# Nanobody changes against a YlxR domain-containing protein

The target was a YlxR domain-containing protein from Micrococcales.

Target sequence: MVASGLRLKPIRTCVGCRQRDSVENLMRVVLVGNTIKINQDGNLPGRGAWFHESCSQLAIDRKGFQRALGATDLVEFEAWLRNKAENMLKSR

Starting nanobody, numbered sequentially along the chain: EVQLVESGGGLVQPGGSLTLSCAASGFTVSKFLMAWYRQAPGKKRELVAGIYANGITVYMDSVKGRFTISRDNAKNSVYLQMNSLRAEDTAVYYCATSRLGFSISNEEAYALWGQGTLVTVSS

Predicted structure:
Amino acid sequence: MVASGLRLKPIRTCVGCRQRDSVENLMRVVLVGNTIKINQDGNLPGRGAWFHESCSQLAIDRKGFQRALGATDLVEFEAWLRNKAENMLKSR
Amino acid sequence: EVQLVESGGGLVQPGGSLTLSCAASGFTVSKFLMAWYRQAPGKKRELVAGIYANGITVYMDSVKGRFTISRDNAKNSVYLQMNSLRAEDTAVYYCATSRLGFSISNEEAYALWGQGTLVTVSS
């Protein structure tokens, strides 16, 4: 609920660490078929789940996306996370 | 440029303690899942302990209550405090940082490994 005359940022629970936080500090995925897609812009419709970027692997290990969304295929999410980690570790 | 260097291994008697250190360079340890693995001679490498980027820790059952993983962000280092050591803890211990996308216990999830430090528990 938004307070009168003010725009409050929604609060959501991270599916990894199970802590509540403002959506400004969270990333969102949506269920598309049996897989999840990262919704970086917040524009994709449908039921979503939220997570801190720092909790990405914890969310996988705790089956947070499966519990929250019924997702059965994390291949795309896992590839995104792997690629992001590899780019942070590359030496050039 | 990115590197993990383990240290602190050695020979210790049963019941003794050791602290292992893992110094990282070229990346920030607090942004990654960091783990200690070990490999005894003739055995598969196994997860010992992990610390997620958010600070939550996990342990294999046989080391719970005896080992503690910790992280010092100022020193960009991860530690494994090993207490009440047993002969079965004898192994080469490896520090690793995750590539992610797989279970924390899956070796294929890790992108960067240290060279290892030997811990020998013997009377």

All structures and outcomes here are computed predictions, untested by experiment.

## 1. R99I/F102T

The binder was modified through R99I/F102T in CDR3, and its predicted affinity rose. Arg99 had formed a salt bridge with target Glu86, whereas Ile99 lay against Ala85, Glu86 and Leu89, a partly nonpolar helical surface that may suit it. Thr102 lost Phe102's backbone hydrogen bond to target Gln57 and made only glancing contacts. Neither change was isolated, and both were carried forward.

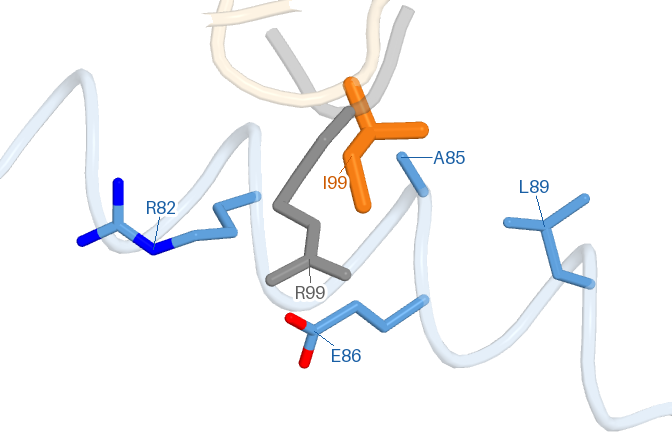
R99I beside target Arg82, Ala85, Glu86 and Leu89, with the old side chain gray, the new one orange and target residues blue. In every panel, a dashed line is a polar contact in that particular model; the discussion ignores those that don't recur across predictions.

## 2. Y52N/L100D

Y52N/L100D was predicted to leave binding far weaker than in the best design so far, and was dropped. In CDR2, Tyr52 had rested on target Gln57, Leu58 and Asp61 and hydrogen-bonded to Asp61, while Leu100 in CDR3 had met target Arg82. The mutant could not be placed reliably, so losing the aromatic ring was only a possible cause.

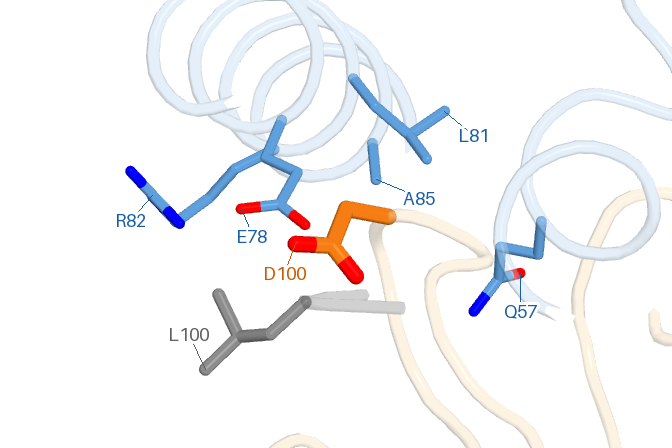
L100D laid onto the earlier pose, near target Gln57, Glu78, Leu81 and Arg82.

## 3. L100G/A109S

Grafting L100G/A109S onto the best design so far greatly improved its modelled grip. Gly100 only grazed target Gln57, Leu81 and Arg82, but neighboring Gly101 regained a backbone hydrogen bond to Gln57 that the first mutant had lost. Removing the leucine may have let CDR3 settle against the target. Binder position 109 made no lasting contact before or after, though a contribution could not be excluded. Both changes were kept.

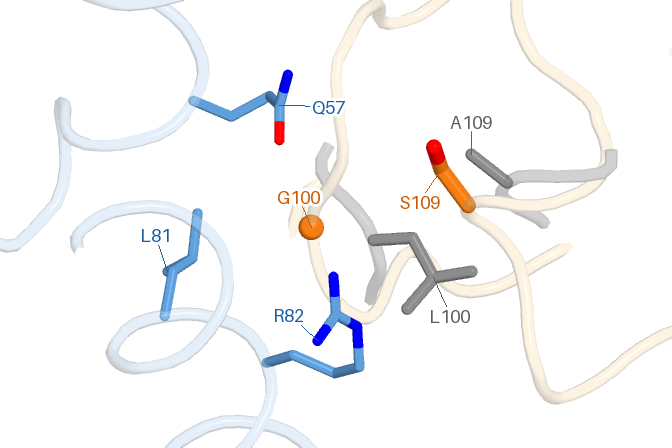
L100G/A109S with target Gln57, Leu81 and Arg82.

## 4. V58Y/T102K

The binder bearing V58Y/T102K outperformed the best design so far in predicted binding. Where Thr102 had only brushed the target, the longer, positively charged Lys102 formed a salt bridge with target Glu78, a plausible source of the gain. Binder position 58 in CDR2 still had no steady contact, although nearby Asn54 and Ile56 gained packing on target Ser54 and Leu58, respectively. Both changes were carried forward.

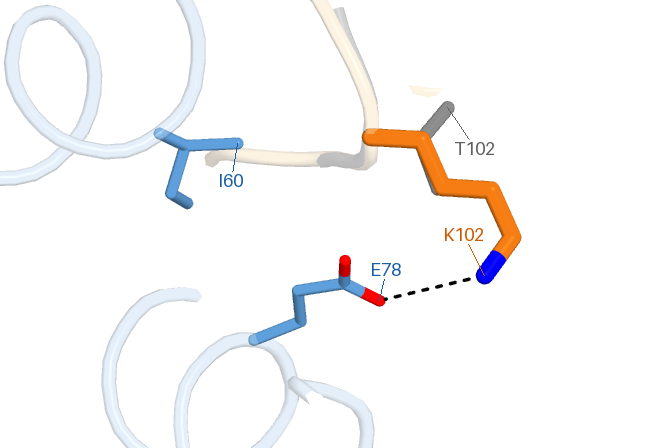
T102K with target Ile60 and Glu78.

## 5. G100W/G101W

Mutant G100W/G101W showed a large loss in computed affinity and was discarded. Trp100 leaned on target Arg82, and Trp101 spread over target Gln57, Ile60, Asp61 and Leu81, hydrogen-bonding to Asp61 and the Gln57 backbone. However, the salt bridge from Lys102 to target Glu78 disappeared. Replacing flexible glycines with bulky rings may have distorted the loop at a cost the new contacts could not repay.

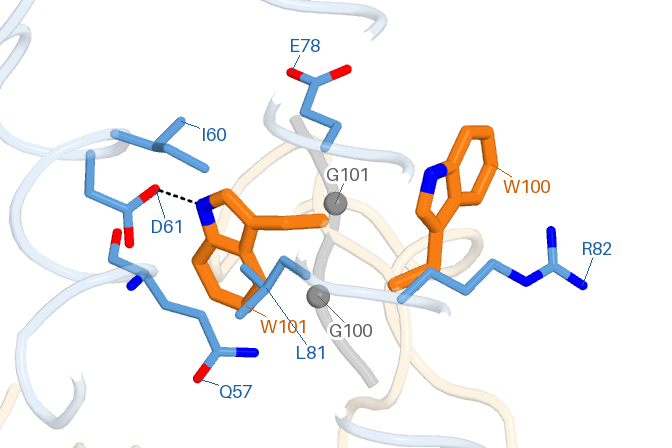
G100W/G101W with target Gln57, Ile60, Asp61, Glu78, Leu81 and Arg82.

## 6. F27M/Y52K

Given F27M/Y52K, the mutant was expected to bind far more weakly than the best design so far. Phe27 in CDR1 had touched target Leu89, and Tyr52 had covered target Gln57, Leu58 and Asp61. Lysine could in principle pair with Asp61, but no dependable pose emerged, suggesting that charge might not substitute for the ring. Neither change was kept.

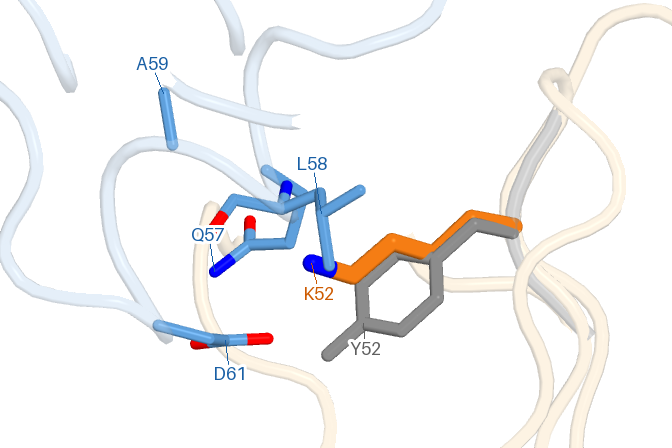
Y52K laid onto the earlier pose, near target Gln57, Leu58, Ala59 and Asp61.

## 7. Y52I/S103K

With the binder modified through Y52I/S103K, predicted affinity fell sharply, and the pair was dropped. Isoleucine was hydrophobic but lacked the ring and hydroxyl that Tyr52 had offered around target Asp61. Ser103 in CDR3 had only skimmed target Gln57 and Asp61. The mutant's placement was too uncertain to show what either new side chain did.

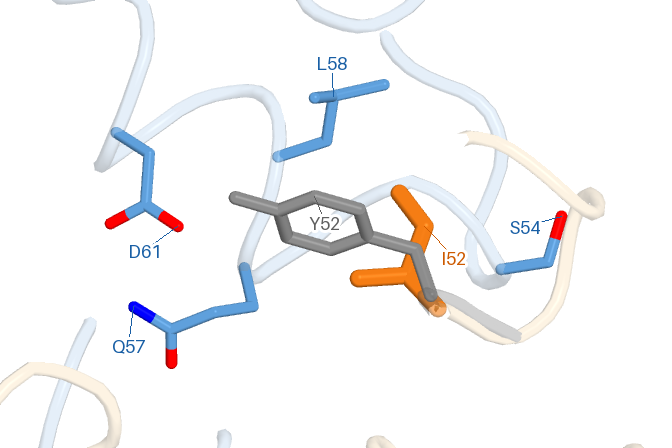
Y52I laid onto the earlier pose, near target Ser54, Gln57, Leu58 and Asp61.

## 8. N54Q/I99Q

N54Q/I99Q was predicted to leave binding about as tight as in the best design so far. Binder Gln54 kept the asparagine's contacts with target Ser54 and Cys55, reached Cys17, and added a backbone-to-backbone hydrogen bond with Ser54. Gln99 held target Arg82 but gave up Ile99's packing on Ala85 and Glu86. Gains and losses may have cancelled, and neither change was adopted.

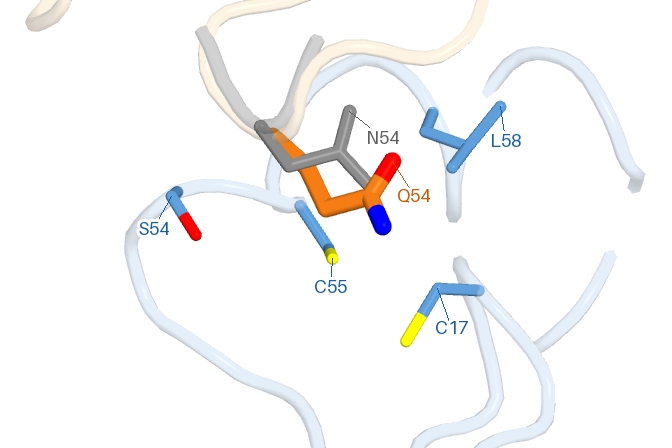
N54Q with target Cys17, Ser54, Cys55 and Leu58.

## 9. I99L/K102F

Grafting I99L/K102F onto the best design so far greatly loosened its modelled grip. Leu99 stayed on target Ala85 and Glu86, exchanging Arg82 for Leu89. Phe102 lay against target Glu78 and Arg82 but could not replace the lysine's salt bridge. That lost charge pair seemed the likelier cause, though it was not tested alone. Both changes were discarded.

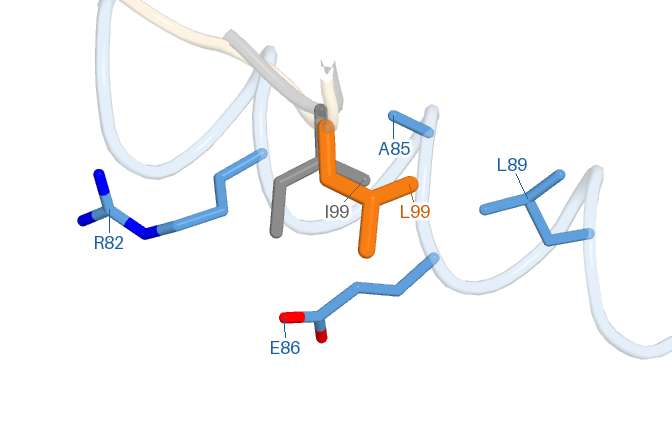
I99L with target Arg82, Ala85, Glu86 and Leu89.

## 10. I99V/G100V

The binder bearing I99V/G100V fell far behind the best design so far in predicted binding and was set aside. Val99 touched target Ala85 and Leu89 but lost Arg82 and Glu86. Val100 made only faint contacts, and Gly101's backbone hydrogen bond to target Gln57 vanished. A branched residue at position 100 may have hindered a loop shape that glycine allowed.

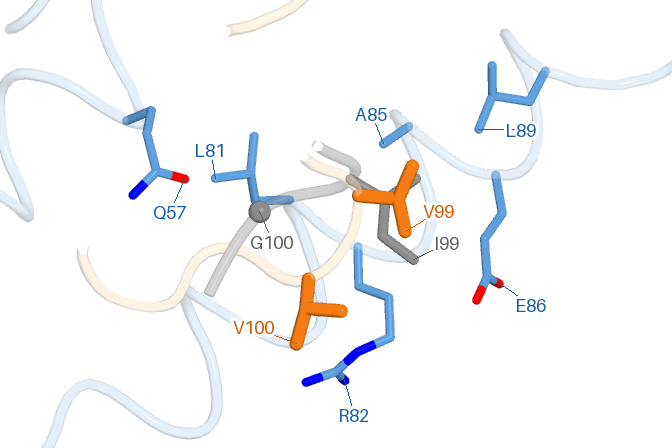
I99V/G100V with target Gln57, Arg82, Ala85, Glu86 and Leu89.

## 11. K31D/F32M

Mutant K31D/F32M showed essentially no change in computed affinity and was not carried forward. In CDR1, position 31 only grazed target Met88 with either charge. Met32 covered target Ala85, Met88 and Leu89 as Phe32 had, suggesting that this nonpolar patch accepted a flexible hydrophobic side chain as well as an aromatic one.

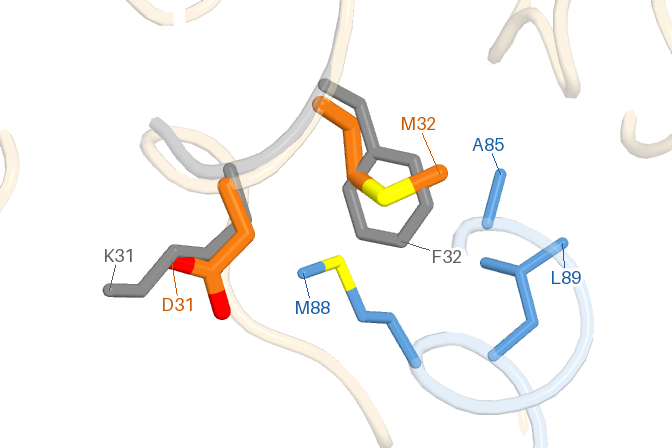
K31D/F32M with target Ala85, Met88 and Leu89.

## 12. Y52L/N54L

Given Y52L/N54L, the mutant was expected to fall far short of the best design so far in binding, and it was dropped. A leucine side chain could not reproduce Tyr52's hydrogen bond to target Asp61. Without a trustworthy pose, it was unclear whether Leu54 preserved Asn54's packing on target Ser54 and Cys55.

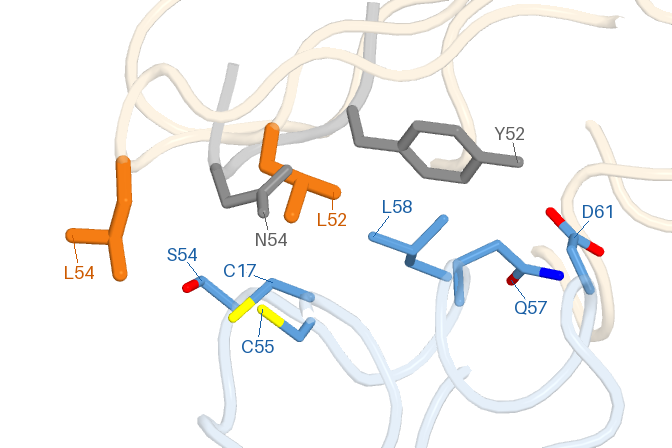
Y52L/N54L with target Cys17, Ser54, Cys55, Gln57, Leu58 and Asp61.

## 13. Y52D/I56V

The binder was altered through Y52D/I56V, and its predicted affinity dropped steeply. No reliable pose was found. In the earlier arrangement, Asp52 would have brought a negative charge near target Asp61, and Val56 would have shortened a side chain resting on target Cys17 and Leu58. Either could have hurt, and neither was kept.

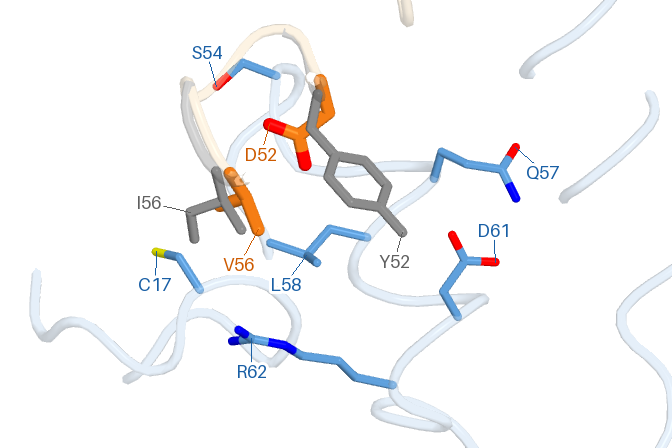
Y52D/I56V laid onto the earlier pose, near target Cys17, Gln57, Leu58 and Asp61.

## 14. I99V/I104R

I99V/I104R was predicted to leave the binder holding the target far less tightly, and was rejected. Ile104 in CDR3 had packed against target Asp61 and made a backbone hydrogen bond to it. This mutant could not be positioned with confidence, whereas mutant 10, also carrying Val99, could. That cast suspicion on the long, charged Arg104 without clearing the valine.

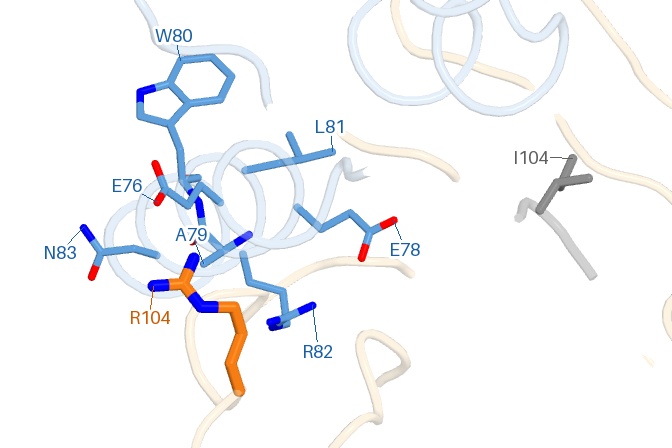
I104R laid onto the earlier pose, with target Glu76, Glu78, Trp80, Leu81 and Arg82.

## 15. G100L/K102F

Grafting G100L/K102F onto the best design so far greatly weakened its modelled grip. Both changes restored starting residues: Leu100 again met target Arg82, and Phe102 rested on target Glu78 without a salt bridge. The result fitted a preference for glycine at 100 and a positive charge at 102, but did not separate them. Neither change was retained.

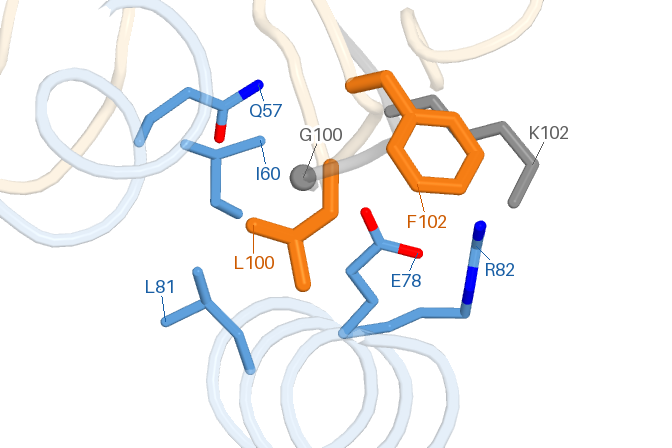
G100L/K102F with target Gln57, Ile60, Glu78, Leu81 and Arg82.

## 16. L33P/A53S

The binder bearing L33P/A53S underperformed the best design so far in predicted binding and was not kept. Pro33 in CDR1 packed against target Gln57, which Leu33 had only brushed, and Ser53 in CDR2 met target Ser54 as Ala53 had. However, Asn54 lost target Ser54, and Ile56 lost target Cys17 and Leu58, so either change may have shifted CDR2.

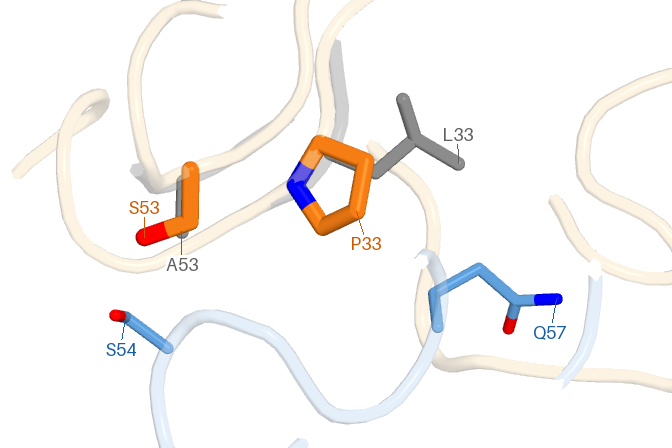
L33P/A53S with target Ser54 and Gln57.

## What the target wants from a binder

The best design overall was mutant 4, which differed from the start by V58Y/R99I/L100G/F102K/A109S. It had a confidently modelled interface and was predicted to bind far better than the starting nanobody.

Final sequence: EVQLVESGGGLVQPGGSLTLSCAASGFTVSKFLMAWYRQAPGKKRELVAGIYANGITYYMDSVKGRFTISRDNAKNSVYLQMNSLRAEDTAVYYCATSIGGKSISNEESYALWGQGTLVTVSS

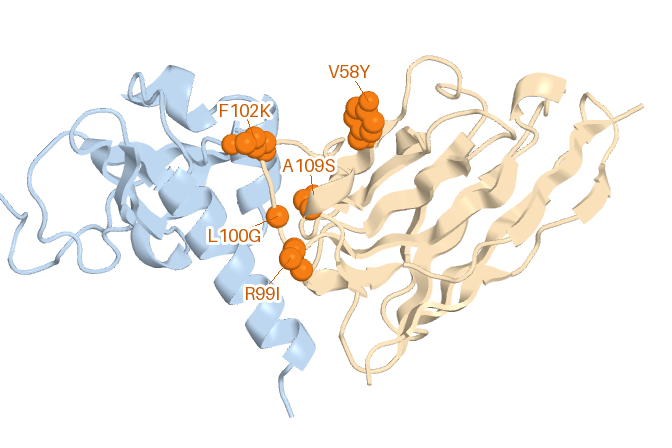
The whole final complex, with the target pale blue, the binder pale orange and side chains that differ from the start as orange spheres.

Changes always came in pairs, so preferences at single positions were inferred. In CDR2, the predictions favored Tyr52, with its ring and hydroxyl, against target Gln57, Leu58 and Asp61, supported by Ala53, Asn54 and Ile56 around target Cys17, Ser54, Cys55 and Leu58. They favored hydrophobic residues along the target helix from Arg82 to Leu89: Phe27, phenylalanine or methionine at 32, and Ile99. Elsewhere in CDR3 they favored glycines at 100 and 101 with a backbone hydrogen bond to target Gln57, Lys102 paired with target Glu78, and Ile104 on target Asp61.

Asp31, Gln54 and Gln99 were tolerated in the pairs tried. The predictions argued against replacing Tyr52, since every such mutant lacked a reliable pose, and against adding side chains at 100 or 101 or trading Lys102 for phenylalanine. Leucine or valine at 99, Arg104 and the Pro33/Ser53 pair also appeared only in mutants predicted to bind more weakly.